The starting design is a 64-residue minibinder that sits edge to edge with a β-strand of its target, a hydrogenase maturation protease from Bacillota.

Target sequence: MKLIVAGIGNVLMKDDGLGVYVIQKLSERPWPEQVELVDAGIASFEILDVFCSADHIIVVDTMTAGGEPGTIYRAPLEELGLISNPAVTSLHELHFTEAIKMVNLMGYHPQVIVFGVEPYQVELGMELSPVIAEKIPRLLELVEAEIHHIIDSK

Starting design: SISEEELEEVKKEIKRLLGPRTVIMIEFDDDGNEWISINAPSGEIYTVKREAASVEAFLKEARQ

Here is the predicted structure of the unmutated complex.
């Protein structure tokens, strides 16, 4: 069993880099070998081989779904990416959804869970806004709980 | 509380009522509560607590 935890986003655009920041924070401690942490940046197609190797993928990204800044969501990718819904925007213009579609066409079917966070400031800058920075501890707890749930299931 | 199987049936009925493009997510608040966030294709958003989720709870929320 292999689990990938992928952070998506543009670290040059303040809160848009949230997913990458989460991966950096998770990398500060050791994980079992079956867990791979991936800084995916702004959705690189060059990591398709990495995604094909996984049984499970957790994705962390910003998401606009009508909530207040800092609202944290969890959903299966199928809920978000297979049906176009203009009221919900995530995964950096849905490029990750297209990447997983390619993975499926290659014969691989990882189970994908998305953690999305409503951003506050998406503008040129290297730091998370204070509003989003305050949510990071809670987001890390939720992501870590999902990691352990997946690892401990048979 | 509601089982995962019961929740999936509730989700199916909500999508039947609002359309298959309805997005249903878990939303987390600061107090550790989980909510079912229902984003309709119309742009309407409904939330009900996960432990009280049912078609009836959704309909009550939708009437407000």
């Amino acid at each position: 069993m292999k689990l990938i935890v992928a952070g998506i986003g543009n670290v040059l655009m303040k809160d848009d880099g949230l997913g990458v920041y989460v991966i950096q924070k998770l990398s500060e401690r050791p994980w079992p070998e079956q867990v791979e942490l991936v800084d995916a940046g702004i959705a690189s197609f060059e990591i398709l081989d990495v995604f094909c190797s996984a049984d499970h993928i957790i994705v962390v990204d910003t998401m606009t779904a009508g909530g207040e800044p800092g609202t944290i969501y969890r959903a299966p990718l199928e809920e978000l990416g297979l049906i176009s819904n203009p009221a919900v925007t995530s995964l950096h213009e849905l490029h990750f959804t297209e990447a997983i579609k390619m993975v499926n066409l290659m014969g691989y079917h990882p189970q994908v869970i998305v953690f999305g966070v409503e951003p506050y400031q998406v503008e040129l800058g290297m730091e998370l806004s204070p509003v989003i920075a305050e949510k990071i501890p809670r987001l890390l707890e939720l992501v870590e709980a999902e990691i352990h749930h997946i690892i401990d299931s048979k | 509380s509601i089982s995962e199987e019961e929740l999936e049936e509730v989700k199916k009925e909500i999508k039947r009522l609002l359309g298959p493009r309805t997005v249903i997510m878990i939303e987390f608040d600061d107090d550790g509560n989980e909510w079912i966030s229902i984003n309709a294709p119309s742009g309407e958003i409904y939330t009900v607590k996960r432990e009280a989720a049912s078609v009836e709870a959704f309909l009550k929320e939708a009437r407000q």

The binder's first strand pairs with the target's through backbone hydrogen bonds, Ile26 to target Arg74 and Phe28 to target Ile72. Between them, binder Met25 lies against target Met63, Tyr73, Ala75 and Leu80. Salt bridges flank the pairing, from binder Lys15 to target Glu79 and from binder Asp30 to target Lys135.

All structures and changes in binding described here are computed, not measured. Each variant is built on the best design so far, the incumbent, and compared with it. Residues cited with numbers up to 50 are the binder's; those from 63 upward are the target's.

## Variant 1: positions 26 and 32

Tryptophan goes in place of Ile26, which lies against Arg74, and asparagine in place of Gly32, which grazes Arg138. The pair is predicted to strengthen binding and is kept. Trp26 retains both backbone pairing and side-chain contact, Asn32 hydrogen-bonds to Arg138, and salt bridges appear from Glu4 to Arg74 and Lys11 to Glu79. Either mutation could be responsible.

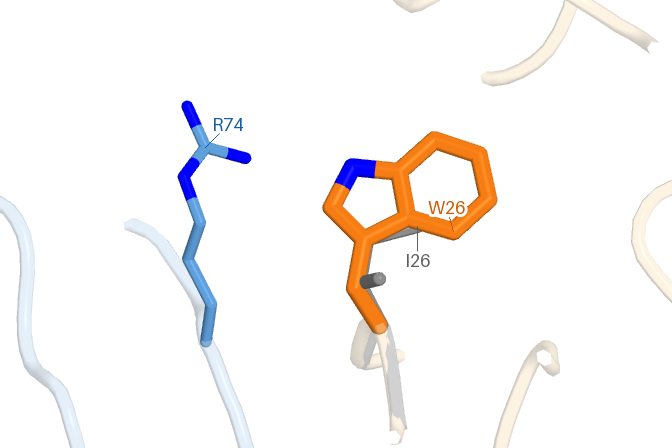
Tryptophan in place of Ile26 beside Arg74, with the old side chain gray, the new one orange and target residues blue. The close-ups each come from a single predicted structure, whose polar contacts are dashed; some don't hold up in repeat predictions, and the text doesn't count them.

## Variant 2: position 27

Arginine in place of Glu27 reverses a charge resting on Thr71 and Tyr73. This is predicted to be helpful, and the variant becomes the incumbent. Arg27 touches the same two residues, while Arg21 gains a hydrogen bond to the Ser84 backbone. A long, positive side chain may better suit the aromatic ring and this generally acidic target.

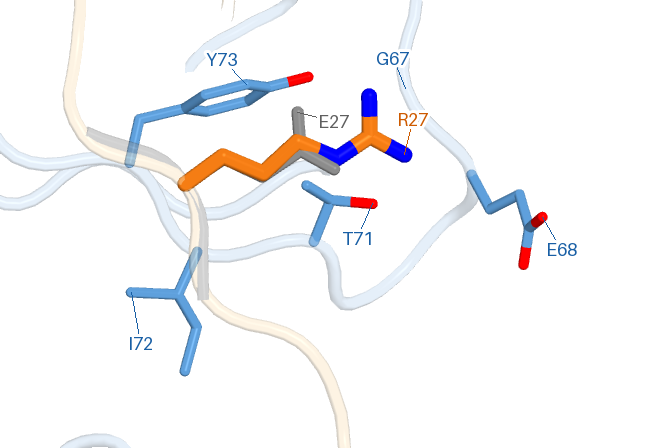
Arginine in place of Glu27, with target Thr71, Ile72 and Tyr73.

## Variant 3: position 26

Isoleucine returns in place of Trp26, which rests on Arg74. The reversal is predicted to weaken binding, so tryptophan stays. Backbone pairing survives, but the Glu4 and Lys11 salt bridges vanish and Arg50 comes close to the like-charged Arg74. In this setting, the indole ring may help organize the surrounding charges.

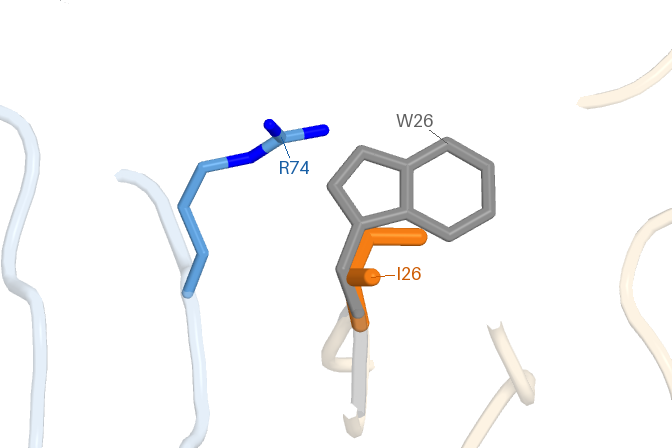
Isoleucine in place of Trp26, with target Arg74.

## Variant 4: positions 25, 27, 29 and 39

This variant has phenylalanine in place of Met25, asparagine in place of Arg27, glutamine in place of Asp29 and methionine in place of Asn39. The first two original residues flank Tyr73, Asp29 brushes Arg138, and Asn39 hydrogen-bonds to the Ala65 backbone.

The set is predicted to be harmful and is dropped. The binder shifts, Phe25 gives up Ala75 and Leu80, Asn27 loses Thr71, and Met39 trades the hydrogen bond for contact with Ile83 and Val88. The new nonpolar contacts apparently cannot repay these losses.

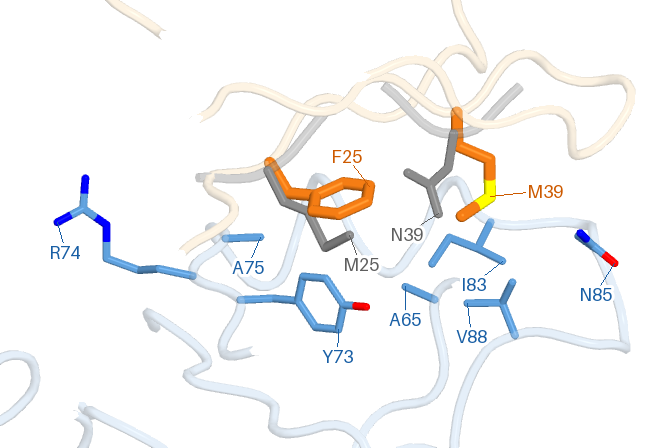
Phenylalanine in place of Met25 and methionine in place of Asn39, with target Ala65, Tyr73, Ile83 and Val88.

## Variant 5: positions 16, 24 and 37

Glutamate goes in place of Arg16, which has no steady contact; alanine in place of Ile24, whose backbone bonds to Glu79; and glutamine in place of Ser37, which touches Tyr73. Together they are predicted to strengthen binding, and all are carried forward. Ala24 keeps the backbone bond, and Gln37 reaches the Ala65 backbone without leaving Tyr73. That added hydrogen bond is a plausible, though unisolated, source of the gain.

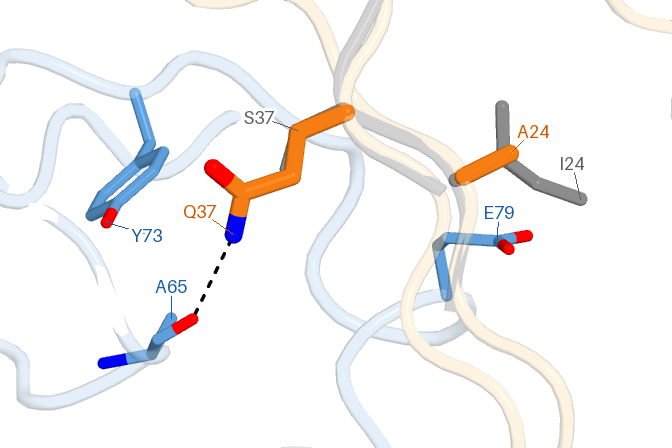
Glutamine in place of Ser37 and alanine in place of Ile24, with target Ala65, Tyr73 and Glu79.

## Variant 6: positions 8 and 25

Arginine in place of Glu8, which skims Pro76, accompanies leucine in place of Met25, which contacts Met63, Tyr73 and Ala75. The pair is predicted to weaken binding greatly and is discarded. No reliable bound structure emerges. Branched leucine may fit less well than flexible methionine, but the charge reversal could also be at fault.

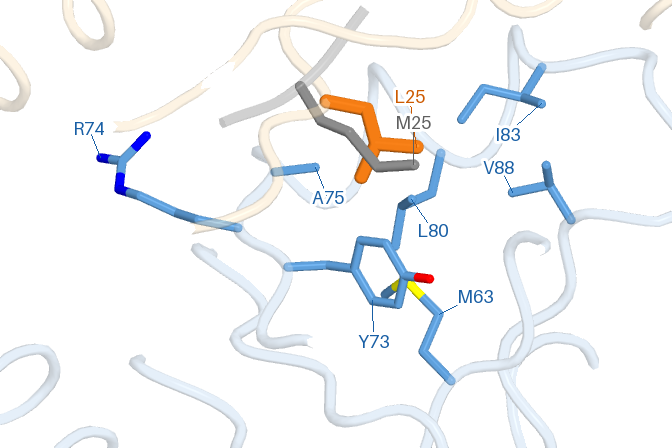
Leucine in place of Met25, with target Met63, Tyr73 and Ala75.

## Variant 7: positions 23, 24, 39 and 41

Here glutamine stands in place of Val23, arginine in place of Ala24, tryptophan in place of Asn39 and valine in place of Pro41. Val23 touches Ala87 and Val88, Ala24 bonds to Glu79, Asn39 bonds to the Ala65 and Ala87 backbones, and Pro41 has no lasting partner.

Predicted to be very harmful, the set is rejected. The binder's placement becomes uncertain, perhaps because three larger side chains crowd the region around the target's loop.

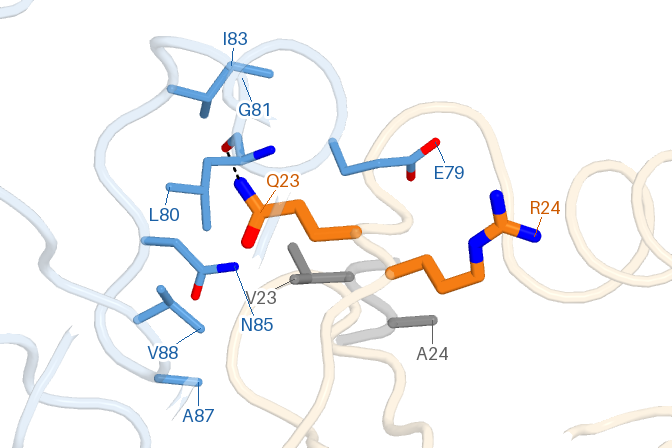
Glutamine in place of Val23 and arginine in place of Ala24, with target Glu79, Ala87 and Val88.

## Variant 8: positions 26 and 32

Isoleucine goes in place of Trp26, on Arg74, and glycine in place of Asn32, which now only grazes Arg138. Binding is predicted to weaken, and the incumbent stands. Ile26 holds Arg74 by the backbone alone, and the Lys11 salt bridge is lost. As in variant 3, removing the ring seems to unsettle its surroundings.

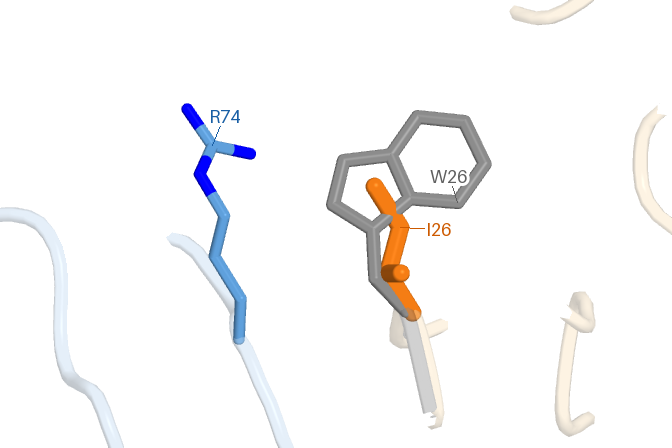
Isoleucine in place of Trp26, beside target Arg74.

## Variant 9: positions 15, 26, 32 and 40

Isoleucine in place of Trp26 and glycine in place of Asn32 come again, now with histidine in place of Lys15, a salt-bridge partner of Glu79, and leucine in place of Ala40, which brushes Ala87. The combination is predicted to strengthen binding and becomes the incumbent.

His15 hydrogen-bonds to Glu79, Ile26 lies against Arg74, and Leu40 scarcely meets the target. Comparison with variant 8 credits His15, Leu40 or both, although the contacts do not show why. Tryptophan at position 26 is evidently dispensable in this setting.

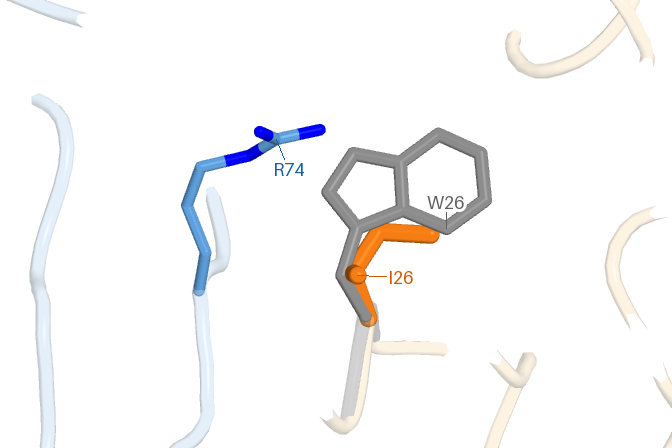
Isoleucine in place of Trp26, next to target Arg74.

## Variant 10: positions 21, 26 and 27

The mutations are phenylalanine in place of Arg21, which skims Asn85; glutamine in place of Ile26, on Arg74; and serine in place of Arg27, on Thr71 and Tyr73. They are predicted to be harmful and are not kept. Gln26 adds a hydrogen bond to Arg74, but Glu4 loses its salt bridge there, and Ser27 falls short of Thr71. An exposed hydrogen bond, competing with water, may be poor compensation.

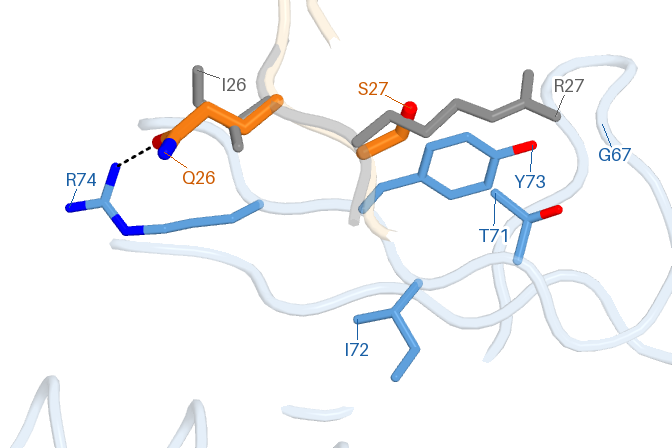
Glutamine in place of Ile26 and serine in place of Arg27, with target Thr71, Tyr73 and Arg74.

## Variant 11: position 4

Aspartate in place of Glu4 shortens a salt-bridge partner of Arg74. The mutation is predicted to be harmless, with no clear gain, so the incumbent remains. Asp4 leaves Arg74 and just reaches His149, while Glu34 takes over the salt bridge. Either acidic partner seems able to serve.

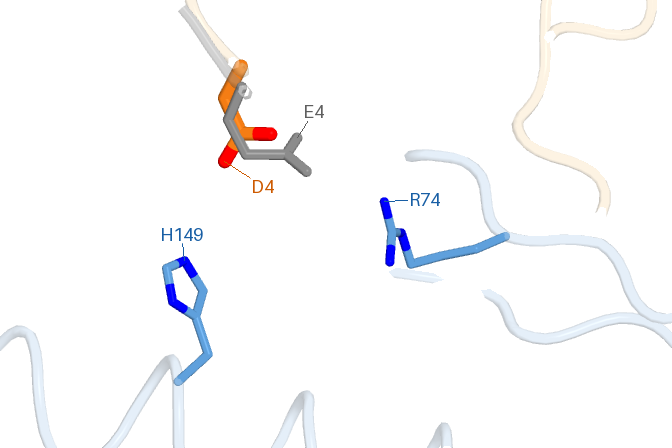
Aspartate in place of Glu4, with target Arg74 and His149.

## Variant 12: positions 23, 24 and 50

Isoleucine goes in place of Val23, which touches Glu79 and Val88; serine in place of Ala24, backbone-bonded to Glu79; and tyrosine in place of Arg50, which sits near Arg74. The trio is predicted to weaken binding and is set aside. Ser24 adds a hydrogen bond to Glu79 and the like-charge pairing disappears, but Gln37 leaves Tyr73 and Glu4 leaves Arg74. The larger Ile23, now against Leu80, Asn85 and Val88, may nudge the interface out of fit.

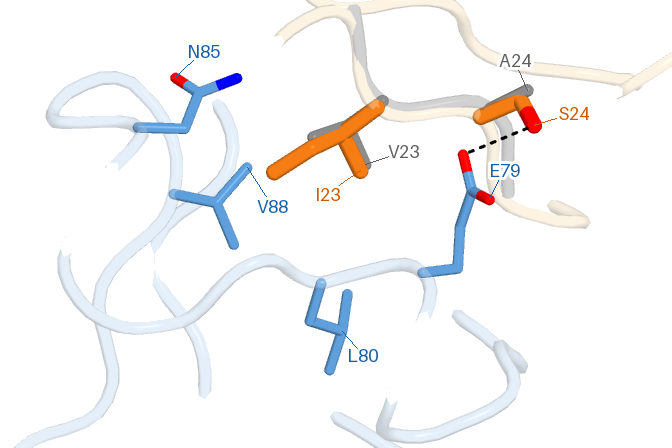
Isoleucine in place of Val23 and serine in place of Ala24, with target Glu79, Leu80, Asn85 and Val88.

## Variant 13: positions 4, 25, 27 and 34

Lysine in place of Glu4 and asparagine in place of Glu34 remove two acids, the first bridging to Arg74 and the second grazing it. Arginine in place of Met25 and methionine in place of Arg27 alter two contacts with Tyr73. This variant is predicted to weaken binding severely and is abandoned. With no dependable complex to inspect, likely causes are a charge forced into a nonpolar patch and the loss of both acidic partners for Arg74.

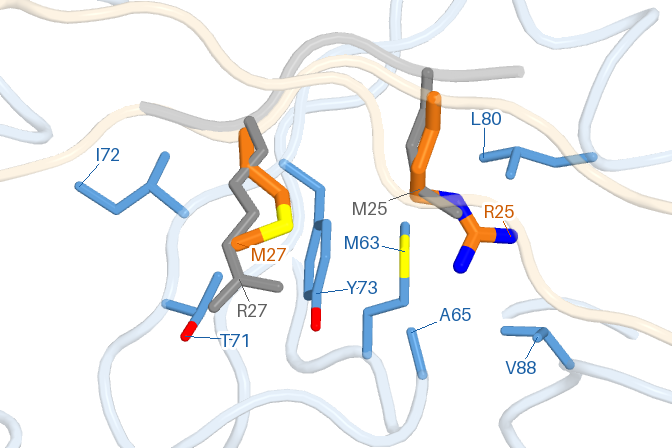
Arginine in place of Met25 and methionine in place of Arg27, with target Ala65, Thr71 and Tyr73.

## Variant 14: positions 25 and 40

Glutamine goes in place of Met25, which lies on Ala65 and Tyr73, and serine in place of Leu40, at the fringe of Ala87. The pair is predicted to be harmful, leaving the incumbent unchanged. Gln25 retains only Tyr73, and Asn39 loses its bond to the Ala87 backbone. An amide probably suits this patch less well than methionine's nonpolar tip, though Ser40 may contribute.

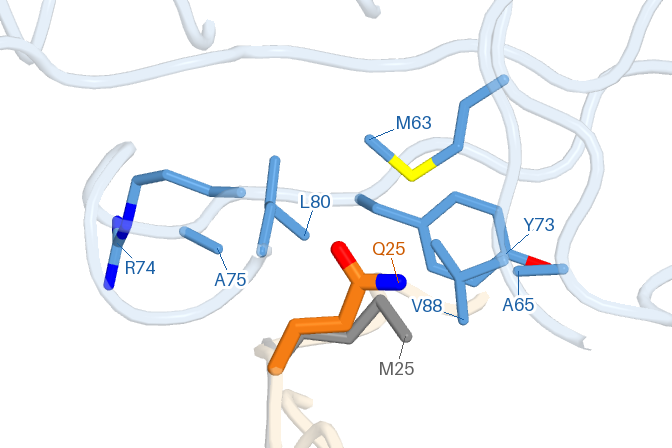
Glutamine in place of Met25, with target Ala65 and Tyr73.

## Variant 15: position 28

Isoleucine in place of Phe28 removes a ring that contacts Ile72, Arg74 and Leu142. This single mutation is predicted to weaken binding and is not retained. Ile28 preserves the backbone pairing and both aliphatic contacts but misses Arg74, whose salt bridge passes from Glu4 to Glu34. The broad ring appears to cover this site more fully.

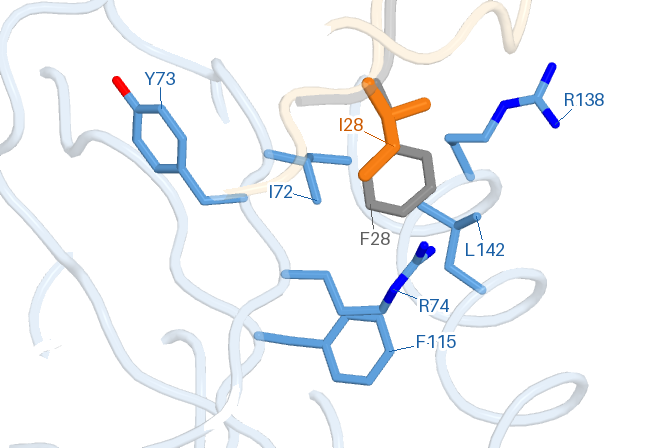
Isoleucine in place of Phe28, with target Ile72, Arg74 and Leu142.

## Variant 16: positions 15, 25 and 27

This variant puts tryptophan in place of His15, which bonds to Glu79, along with isoleucine in place of Met25 and glutamate in place of Arg27, both on Tyr73. It is predicted to be strongly harmful and is dropped. Ile25 spreads its contacts to Leu80 and Ile83, but the binder shifts, Trp15 finds no steady partner, and Ala24 loses its bond to Glu79. Releasing those anchors and undoing variant 2 probably outweigh the extra packing.

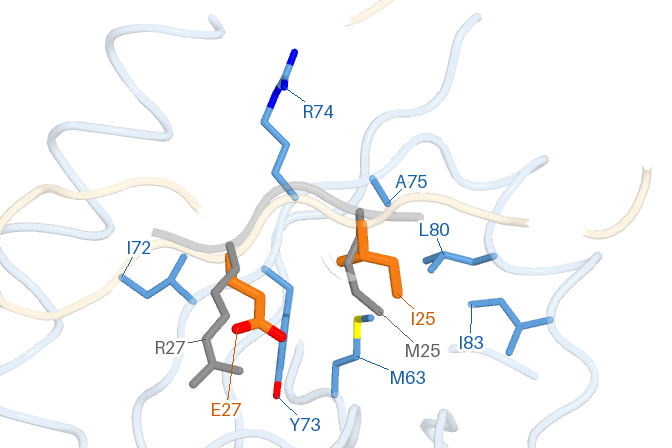
Isoleucine in place of Met25 and glutamate in place of Arg27, with target Met63, Tyr73, Leu80 and Ile83.

## Variant 17: positions 23 and 26

Asparagine goes in place of Val23, against Glu79 and Val88, and methionine in place of Ile26, against Arg74. The change is predicted to weaken binding, so both original residues stay. Met26 keeps the old contacts, while Asn23 hydrogen-bonds to Asn85 and the Glu79 backbone. Stripping water from the amide may cancel that benefit, and both β-branched residues may have helped steady the strand.

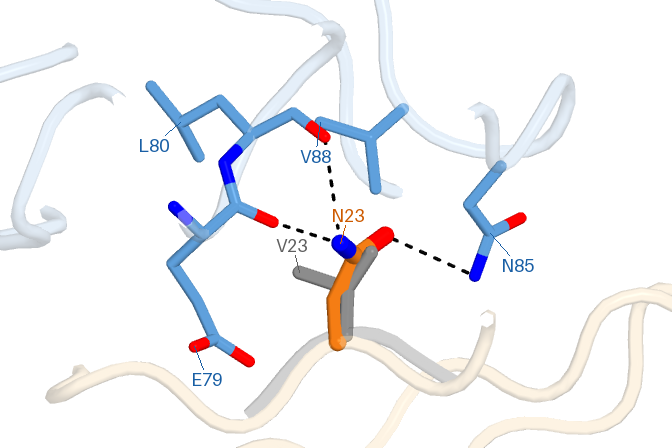
Asparagine in place of Val23, with target Glu79, Asn85 and Val88.

## Variant 18: positions 20, 23 and 37

Alanine in place of Pro20, which has no steady contact, joins alanine in place of Val23, on Glu79 and Val88, and arginine in place of Gln37, on Ala65 and Tyr73. The three are predicted to weaken binding sharply and are rejected. Ala23 touches only Ile83, Arg37 holds Ala65 but leaves Tyr73, and the bonds from His15 to Glu79 and Asn39 to Ala65 break. Several anchors seem to loosen together.

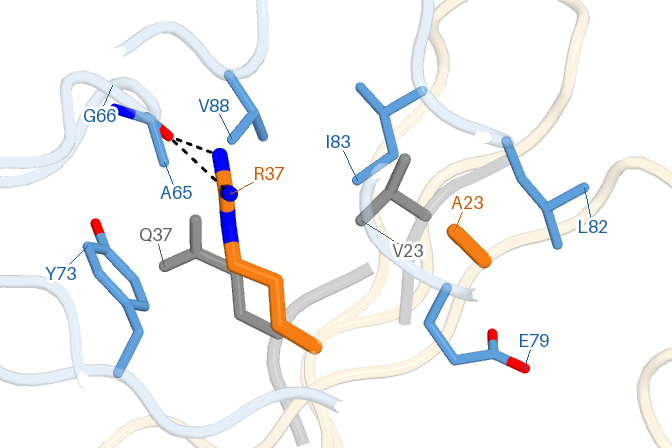
Alanine in place of Val23 and arginine in place of Gln37, with target Ala65, Tyr73, Glu79, Ile83 and Val88.

## What the predictions favor

The best design is variant 9, with a confidently modelled interface and much stronger predicted binding than the start. It differs from the start by His15, Glu16, Ala24, Arg27, Gln37 and Leu40.

Final design: SISEEELEEVKKEIHELLGPRTVAMIRFDDDGNEWIQINLPSGEIYTVKREAASVEAFLKEARQ

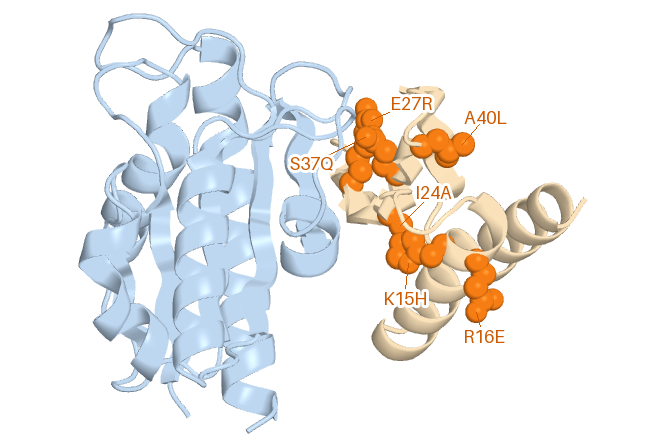
The final complex, with the target pale blue, the binder pale orange and side chains that differ from the start as orange spheres.

The predictions favor a binder strand paired through positions 26 and 28 with target Arg74 and Ile72. Single mutations support an aromatic ring at 28 and arginine over glutamate at 27. Position 26 accepts isoleucine or tryptophan, depending on the rest of the design.

Combined mutations suggest, less firmly, flexible nonpolar methionine at 25, compact valine at 23, and amides at 37 and 39 that reach the target's loop backbone. Target Glu79 is held by His15 and the backbone at 24, while acidic binder residues meet Arg74 and Lys135.

The changes to avoid are charged or polar side chains at 23 and 25, bulky nonpolar ones at 39, and shortening at 27. Even conservative replacements for Met25 and Val23 occur only in variants predicted to bind more weakly, and extra hydrogen bonds or packing offer no assured gain when existing anchors are disturbed.